Designing a minibinder for a MaoC-like protein

How can a small protein grip a surface that is part strand and part helix? A strand's edge offers backbone hydrogen bonds, while the helices beside it present hydrophobic side chains bordered by charged ones. That is the problem posed by this MaoC-like domain-containing protein from Ferroacidibacillus organovorans. None of these binders has been made or tested; every structure and outcome is computed.

Target sequence: MSLAYQIGDSLPRLERGPIQADMLTRYAQISGDFNPIHLDEKAANAAGLNGVIAHGMLSMAYAGSMLTQAFGDAGELVDFTVRFRGMVHLGDLVTCEGTVTNIVASDDGKIATIAVSVKTNHQDIAIKGTANVRLKEDVAR

Starting binder, 69 residues: MDRLIELLSRFFQRAEEGSTARIRILSKDGNKVRFYFEVENPNRSSSVTFEVPEEEAEYIFEGLFAEVF

This is the structural model for those sequences.
Amino acid sequence: MSLAYQIGDSLPRLERGPIQADMLTRYAQISGDFNPIHLDEKAANAAGLNGVIAHGMLSMAYAGSMLTQAFGDAGELVDFTVRFRGMVHLGDLVTCEGTVTNIVASDDGKIATIAVSVKTNHQDIAIKGTANVRLKEDVAR
Amino acid sequence: MDRLIELLSRFFQRAEEGSTARIRILSKDGNKVRFYFEVENPNRSSSVTFEVPEEEAEYIFEGLFAEVF
């Protein structure tokens, strides 16, 4: 079965949140990142952040989930690069979006390039990035 | 597993506003996945290559945290 995406197509959005404190506590335990700006409102306020913020890597993980859900067995993530642009606060809703910007032939089939963004319900951009996904060879057997 | 989390936490802590993070899958062999991970700030760049069982790779990159909630 061939992949339906073409250059210019949007991937299905992935939505997460509202971001809750127990999510961040759990992500700290899993990731080992116990920076108090993610866990303690007073520490975050003292750092000038106006409340607790989510880990940047959590947003990257959500975007990764969007990619794997969109491509499933039809594609395999090759690389994923993000720039962290802004913060996600407790209570925020997070929307991951992806757009196919290029599809090129390679030795192992085709590589799709996806422009990725993660935004909050305040329209702030948390991350922007690019992923390359190896598409399964569409074989007319 | 604890050693991988400790190593990655140093890189995760650098993933802040203005930073760039890059993940590349170098190979998949049986039930293991080999990764390259890099975090770059204006003054510093660091990288690591590591190999994990497939289910741990999914946890790190495919939002296993979100599946728990």
């Amino acid at each position: 079965m061939s992949l339906a995406y073409q250059i210019g197509d949007s991937l299905p959005r992935l939505e997460r949140g509202p971001i809750q404190a127990d999510m961040l506590t759990r992500y700290a335990q899993i990731s080992g990142d116990f920076n108090p700006i993610h866990l303690d409102e007073k520490a975050a306020n003292a750092a000038g952040l106006n409340g607790v913020i989510a880990h940047g890597m959590l947003s990257m993980a959500y975007a990764g989930s969007m990619l794997t859900q969109a491509f499933g067995d039809a594609g395999e993530l090759v690389d994923f690069t993000v720039r962290f642009r802004g913060m996600v606060h407790l209570g925020d809703l997070v929307t991951c979006e992806g757009t196919v910007t290029n599809i090129v032939a390679s030795d192992d089939g085709k590589i799709a390039t996806i422009a990725v963004s993660v935004k909050t319900n305040h329209q702030d951009i948390a991350i922007k990035g690019t992923a390359n996904v190896r598409l399964k060879e569409d074989v007319a057997r | 597993m604890d050693r991988l989390i400790e190593l990655l936490s140093r890189f995760f802590q650098r993933a802040e506003e203005g930073s760039t993070a890059r993940i590349r899958i170098l190979s998949k062999d049986g039930n293991k996945v080999r990764f390259y991970f890099e975090v770059e700030n204006p003054n510093r760049s660091s990288s690591v290559t590591f190999e994990v069982p497939e289910e741990e790779a999914e946890y790190i990159f495919e939002g296993l945290f979100a599946e728990v909630f």

Initially, the binder's first strand pairs with the target from Val78 to Phe84, and its two helices lie against neighbouring helices and loops. Each step mutates the baseline, the best binder so far.

1. Problem: What do Glu16Thr, Glu17Asp and Phe69Val do to the binder's loops? Solution: They are predicted to be damaging. Position 16 still grazes target Phe84, and 17 still meets target Arg85, but 69 moves from target Arg26 to Met23. The pose shifts, and binder Phe12 and Ala15 lose contacts. No single mutation can be blamed.

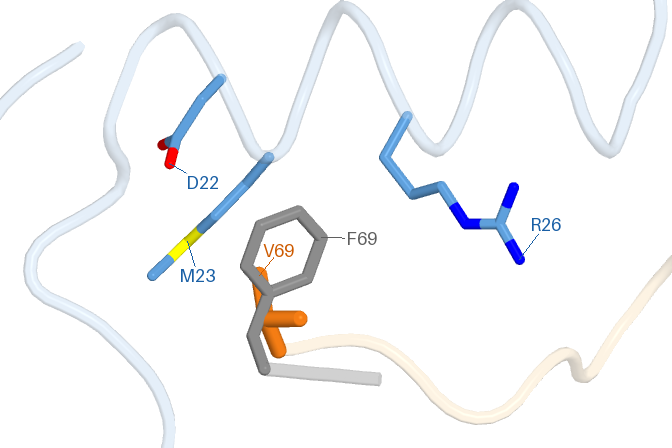
Phe69Val near target Asp22, Met23 and Arg26, with the old side chain gray, the new one orange and target residues blue. The close-ups each come from a single predicted structure, whose polar contacts are dashed; some don't hold up in repeat predictions, and the text doesn't count them.

2. Problem: How does Ala21Gly in the first strand fare with Phe69Ile? Solution: The design ranks far lower, and no reliable complex emerges. Binder Ala21 had rested on target Met60 and Phe84 while pairing with Val82. Glycine removes that methyl group and loosens the strand, a plausible cause, although the loss of binder Phe69 from target Arg26 may contribute.

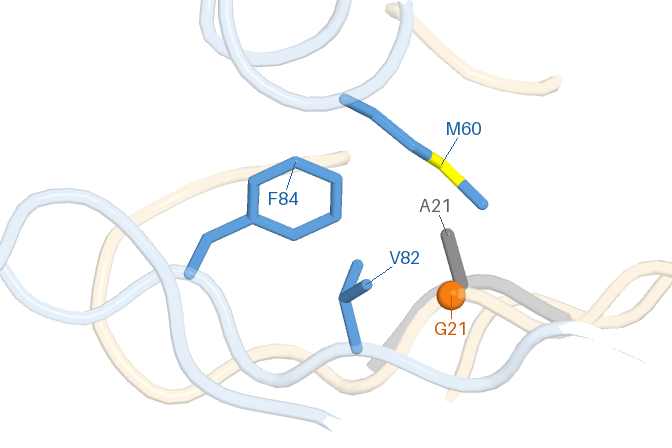
Ala21Gly beside target Met60, Val82 and Phe84.

3. Problem: What happens when Ile25Thr puts a polar group on the same strand? Solution: It is predicted to be tolerated, with no gain, so the baseline stays. The backbone hydrogen bond to target Val78 survives. Both residues are beta-branched, which probably keeps the strand extended.

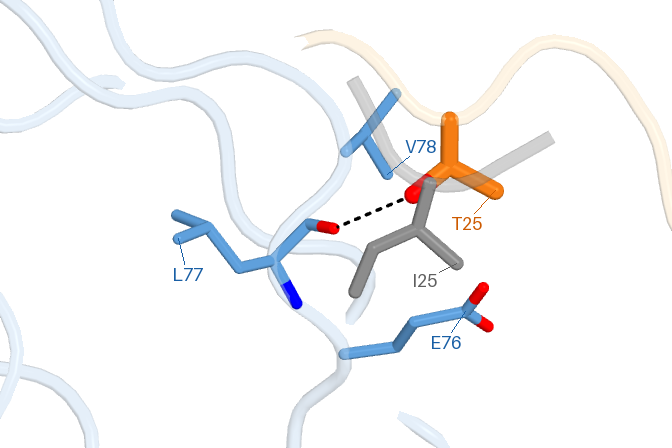
Ile25Thr with target Glu76, Leu77 and Val78.

4. Problem: How does the second helix respond to Gly63Tyr and Phe65Arg? Solution: The pair ranks about level and is not kept. Binder Tyr63 reaches target Ser31, while position 65 trades target Tyr27 for Thr68 and a backbone hydrogen bond to target Ser65. Binder Phe12 and Ala21 each give up some packing, so gains and losses may cancel.

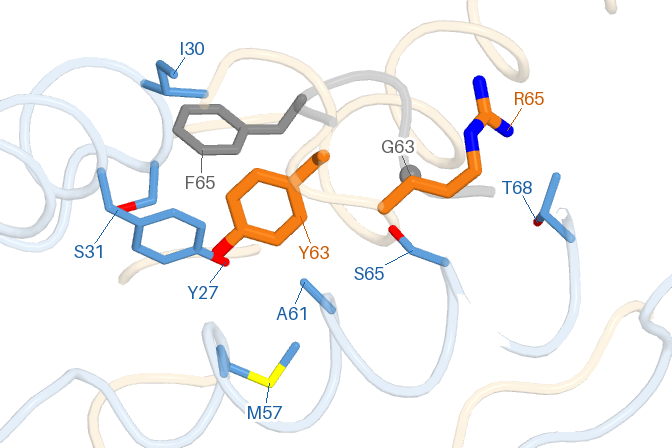
Phe65Arg and Gly63Tyr near target Tyr27, Ile30, Ser31, Ser65 and Thr68, with the old binder laid onto the new pose.

5. Problem: What about Phe37Tyr in the second strand, with Glu62Asp and Phe65Glu? Solution: These are predicted to be harmful. Binder Tyr37 stays on target Met57, Asp62 hydrogen-bonds to target Ser65 and Thr68, and Glu65 forms a salt bridge with target Arg16. However, the pose shifts, bringing binder Glu58 near the like-charged target Asp73. New polar contacts need not repay the cost of shedding water.

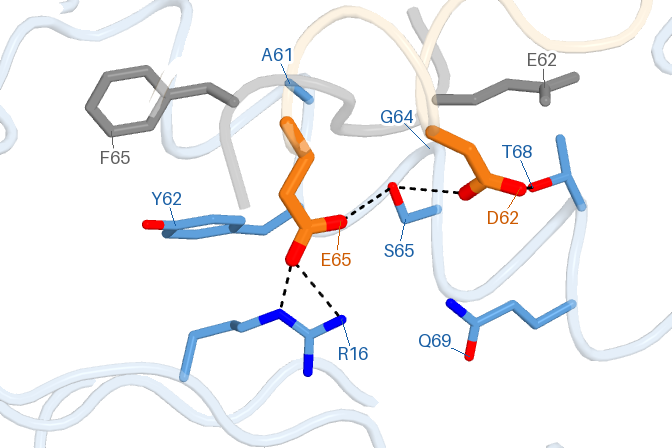
Phe65Glu and Glu62Asp near target Arg16, Tyr62, Ser65 and Thr68.

6. Problem: What follows from Gln13Gly and Ile60Asn, one in each helix? Solution: The binder ranks lower. Position 13 loses most of its contact with target Asp33, while 60 has no steady partner before or after. Glycine and asparagine are both poor helix formers, so the binder's own fold may suffer.

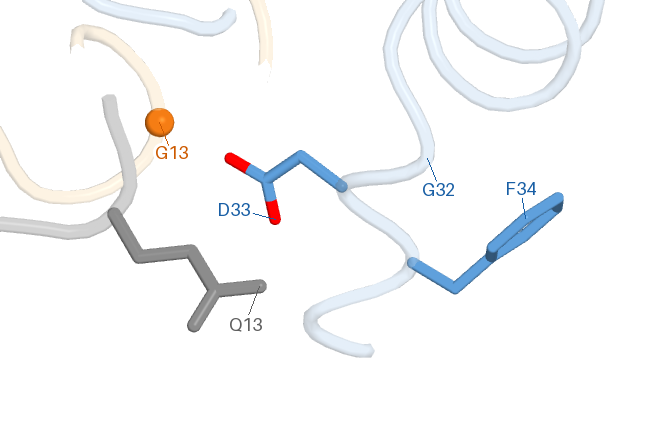
Gln13Gly beside target Gly32, Asp33 and Phe34.

7. Problem: What does a single hydroxyl do in Phe61Tyr? Solution: It is predicted to be advantageous and enters the baseline. The phenylalanine, on the second helix, had no steady contact. Tyrosine lies against target Leu77 and hydrogen-bonds to its backbone, apparently anchoring the helix beside the paired strands. Binder Ile25 also gains target Glu76, although Ile23 leaves target Met60.

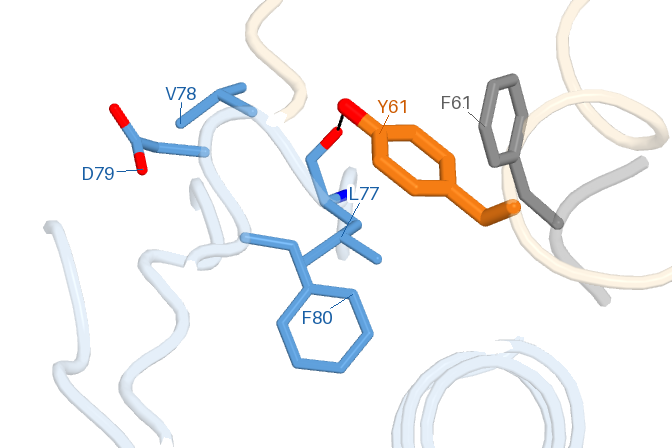
Phe61Tyr alongside target Leu77, Val78, Asp79 and Phe80.

8. Problem: How do Ala21Pro and Val68Lys fare? Solution: They are predicted to be severely damaging, leaving no trustworthy pose. Proline lacks the amide hydrogen that binder position 21 would use in pairing with target Val82. Lysine puts a charge where binder Val68 touched the hydrophobic target Ile30. Either could be responsible.

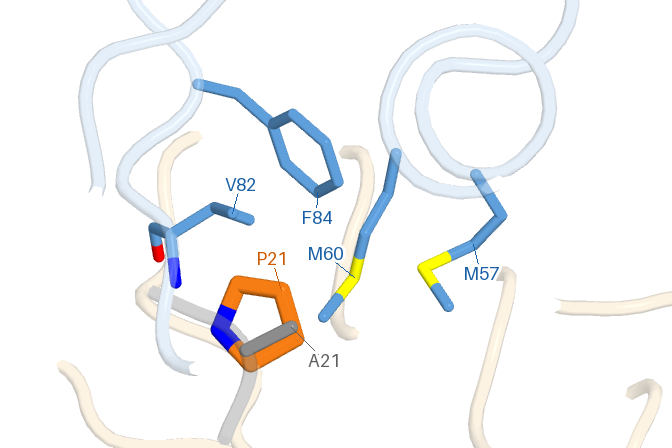
Ala21Pro with target Met57, Met60, Val82 and Phe84.

9. Problem: What does Gly18Gln do at the start of the first strand? Solution: It is predicted to be harmless but no improvement, and is left behind. Backbone pairing with target Phe84 persists, suggesting that this bond does not require glycine.

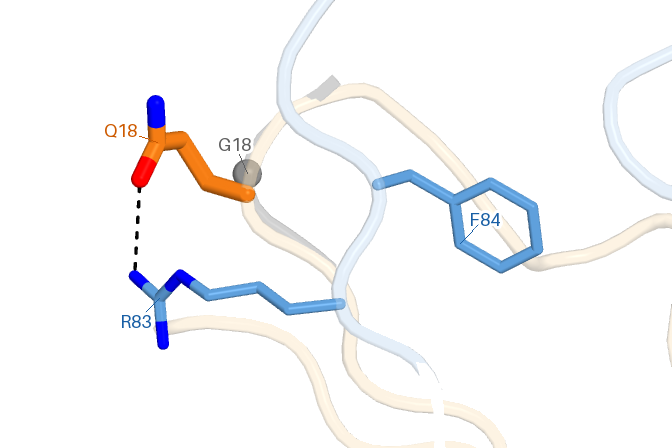
Gly18Gln next to target Arg83 and Phe84.

10. Problem: What comes of combining Ala15Leu, Glu17Asp and Phe37Tyr? Solution: The design ranks much lower, and its placement becomes uncertain. Binder Ala15 had nestled against target Met57 and Phe84, Glu17 against target Arg85 and Gly86, and Phe37 had brushed target Met57. Leucine may crowd the loop, but the other two mutations have also appeared in lower-ranked designs.

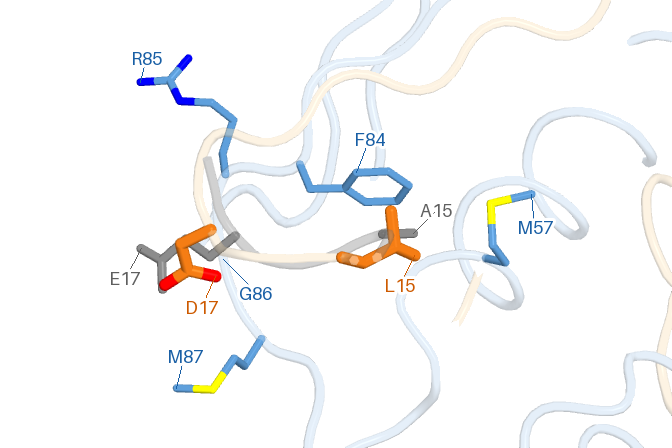
Ala15Leu and Glu17Asp near target Met57, Phe84, Arg85, Gly86 and Met87.

11. Problem: What does removing one carbon do in Ile25Val? Solution: The rank hardly moves, and isoleucine stays. Valine loses target Glu76 but keeps both packing and backbone pairing with target Val78. As with threonine, the backbone seems to do most of the work.

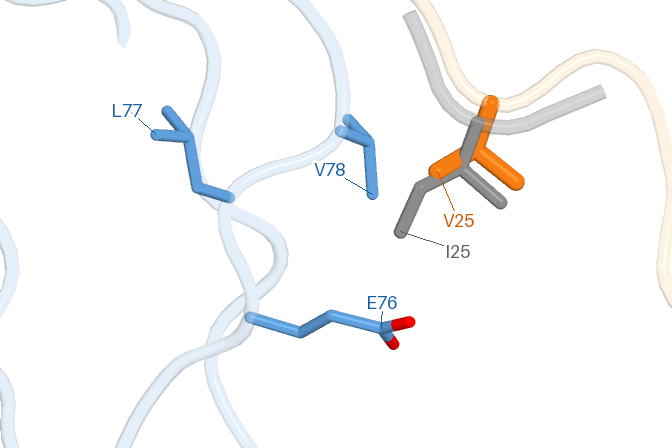
Ile25Val with target Glu76, Leu77 and Val78.

12. Problem: How do Gln13Asn, Ala21Val and Arg24Lys act together? Solution: They are predicted to be helpful, and all three are carried forward. Binder Asn13 stays on target Asp33, while Lys24 touches target Asp79 without arginine's salt bridge. Val21 keeps its pairing with target Val82 and its packing on Met60 and Phe84, and binder Ile23 regains target Met60. Valine favors strands and may fill this hydrophobic patch better, though its share is not isolated.

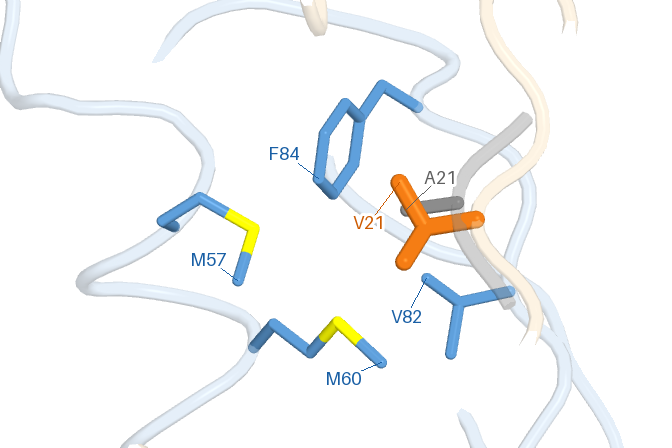
Ala21Val against target Met57, Met60, Val82 and Phe84.

13. Problem: What happens with two new aromatic rings, Asn13Phe and Ala15Phe? Solution: They are predicted to be harmful. Binder Phe13 loses target Asp33, a poor partner for a nonpolar ring. Phe15 adds target Met57 to its contact with Phe84, but binder Ser9 and Ile23 lose their packing, perhaps because the extra bulk nudges the surfaces apart.

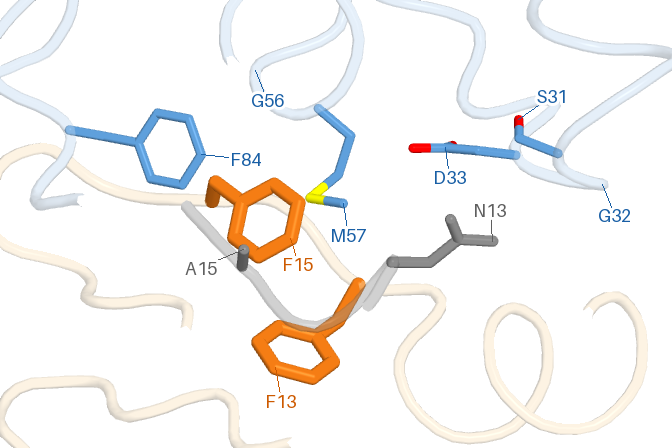
Ala15Phe and Asn13Phe near target Ser31, Asp33, Met57 and Phe84.

14. Problem: What do Ser9Met in the first helix and Val68Leu in the tail achieve? Solution: The design ranks higher and becomes the baseline. Binder Ser9 touched only target Ser31, whereas methionine also reaches Tyr27 and Ile30. Binder Val68 only skimmed target Ile30, whereas leucine covers Arg26, Tyr27 and Ile30 and makes a backbone hydrogen bond to Arg26. Together they probably bury more of this helix's hydrophobic face.

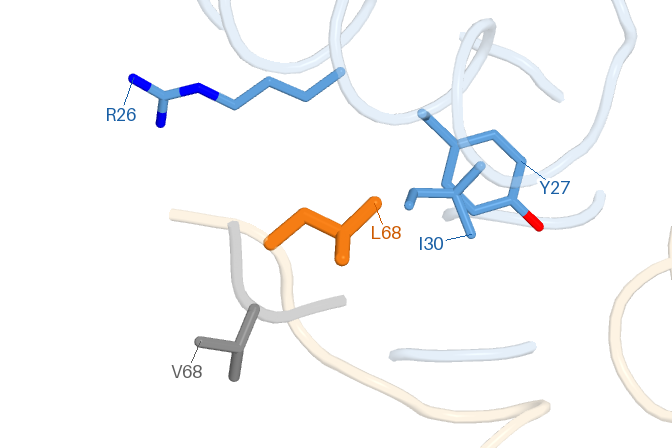
Val68Leu beside target Arg26, Tyr27 and Ile30.

15. Problem: What is the effect of Phe12Lys, Arg22Gln and Phe65Leu? Solution: The set is predicted to be damaging. Binder Gln22 gains hydrogen bonds to target Asp79 and Thr81, but Lys12 sets a charged side chain against target Met57. Binder Phe65 by now spans target Ala61, Gly64, Thr68, Leu77 and Phe80; leucine reaches only Met60, Ala61 and Phe80. Both the charge and the reduced coverage may count.

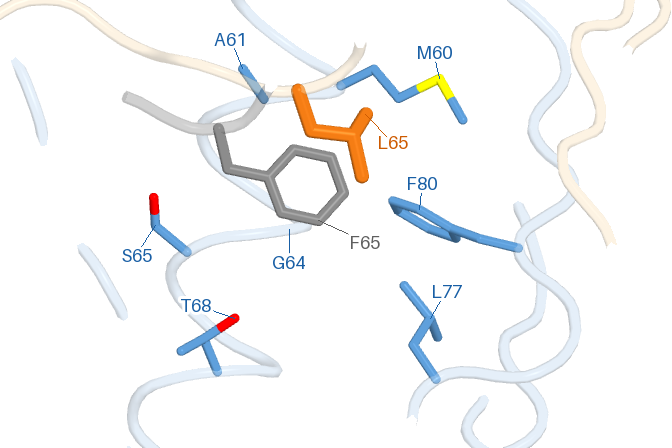
Phe65Leu among target Met60, Ala61, Gly64, Thr68, Leu77 and Phe80.

16. Problem: How does Phe65Leu fare alongside Lys28Glu and Phe69Glu? Solution: The combination is predicted to be very harmful. Leucine again covers less. Binder Lys28 had formed a salt bridge with target Glu76; glutamate now faces that like charge, despite finding target Arg134. Position 69 swaps packing on target Arg16 and Met23 for a salt bridge with Arg16. The new ion pairs apparently cannot offset the repulsion and lost packing.

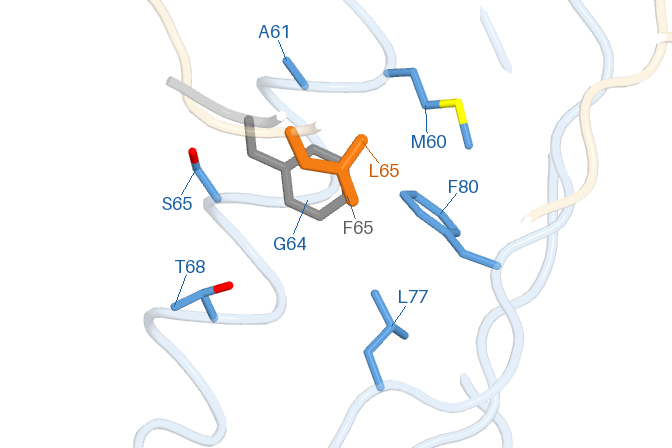
Phe65Leu near target Ala61, Gly64, Ser65, Thr68, Leu77 and Phe80.

17. Problem: What does Phe12Met do in the first helix? Solution: It is predicted to be tolerated, without a gain, so phenylalanine remains. Methionine still rests on target Met57, suggesting that a hydrophobic side chain suffices without a ring.

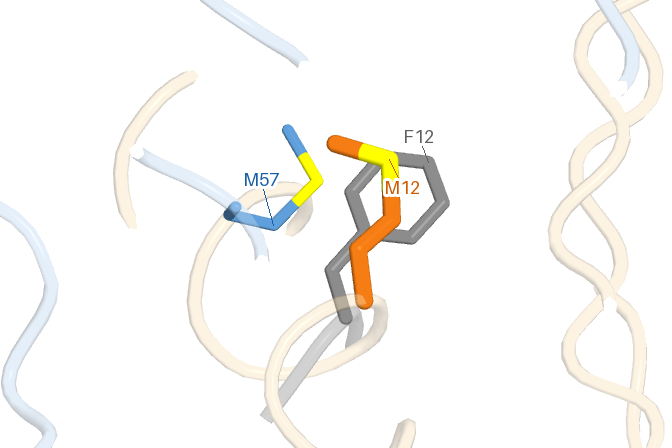
Phe12Met beside target Met57.

18. Problem: What do Glu62Thr and Gly63His do to the second helix? Solution: The pair ranks lower. Neither position holds a steady target contact before or after, so the contacts do not explain the drop.

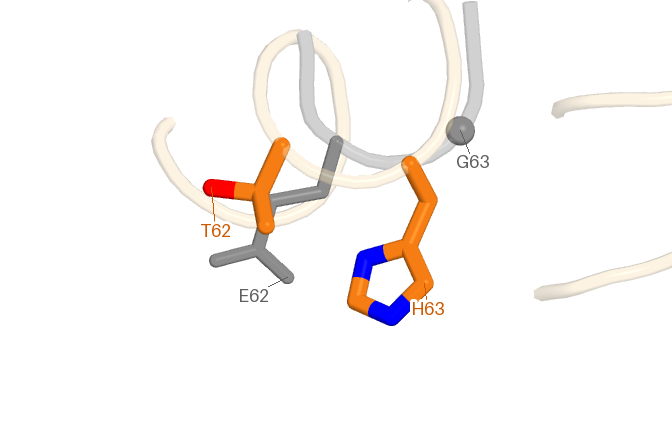
Glu62Thr and Gly63His, with no target residue close enough to be drawn.

The best design is the baseline from step 14, carrying Ser9Met, Gln13Asn, Ala21Val, Arg24Lys, Phe61Tyr and Val68Leu. It ranks far higher than the start, and its interface is predicted with confidence.

Final binder: MDRLIELLMRFFNRAEEGSTVRIKILSKDGNKVRFYFEVENPNRSSSVTFEVPEEEAEYIYEGLFAELF

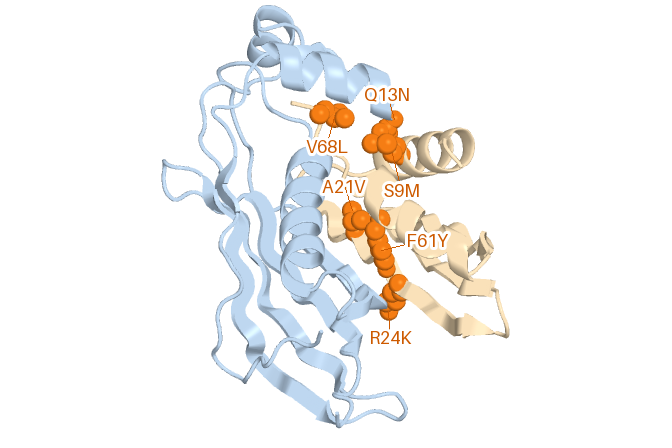
The final complex, with the target pale blue, the binder pale orange and side chains that differ from the start as orange spheres.

What does this target want? The predictions favor a binder strand, from position 18 to 25, paired with target Phe84, Val82, Phe80 and Val78. Its ends accept some substitution, while compact hydrophobic residues, Val21 and Ile23, suit the patch around target Met60.

Around that strand, they favor tyrosine at binder 61 to reach the backbone of target Leu77, and phenylalanine at 65 for broad coverage. Long hydrophobic side chains at binder 9 and 68 suit target Tyr27 and Ile30, as does phenylalanine or methionine at 12 for target Met57. At the rim, the favored design keeps binder Asn13 by target Asp33, a small residue at 15, a positive charge at 28 facing target Glu76, and phenylalanine at 69.

The warnings come from combined mutations and are less certain: avoid glycine or proline at binder 21, bulk at 15, a negative charge at 28, poor helix formers within the helices, and trading hydrophobic packing for salt bridges.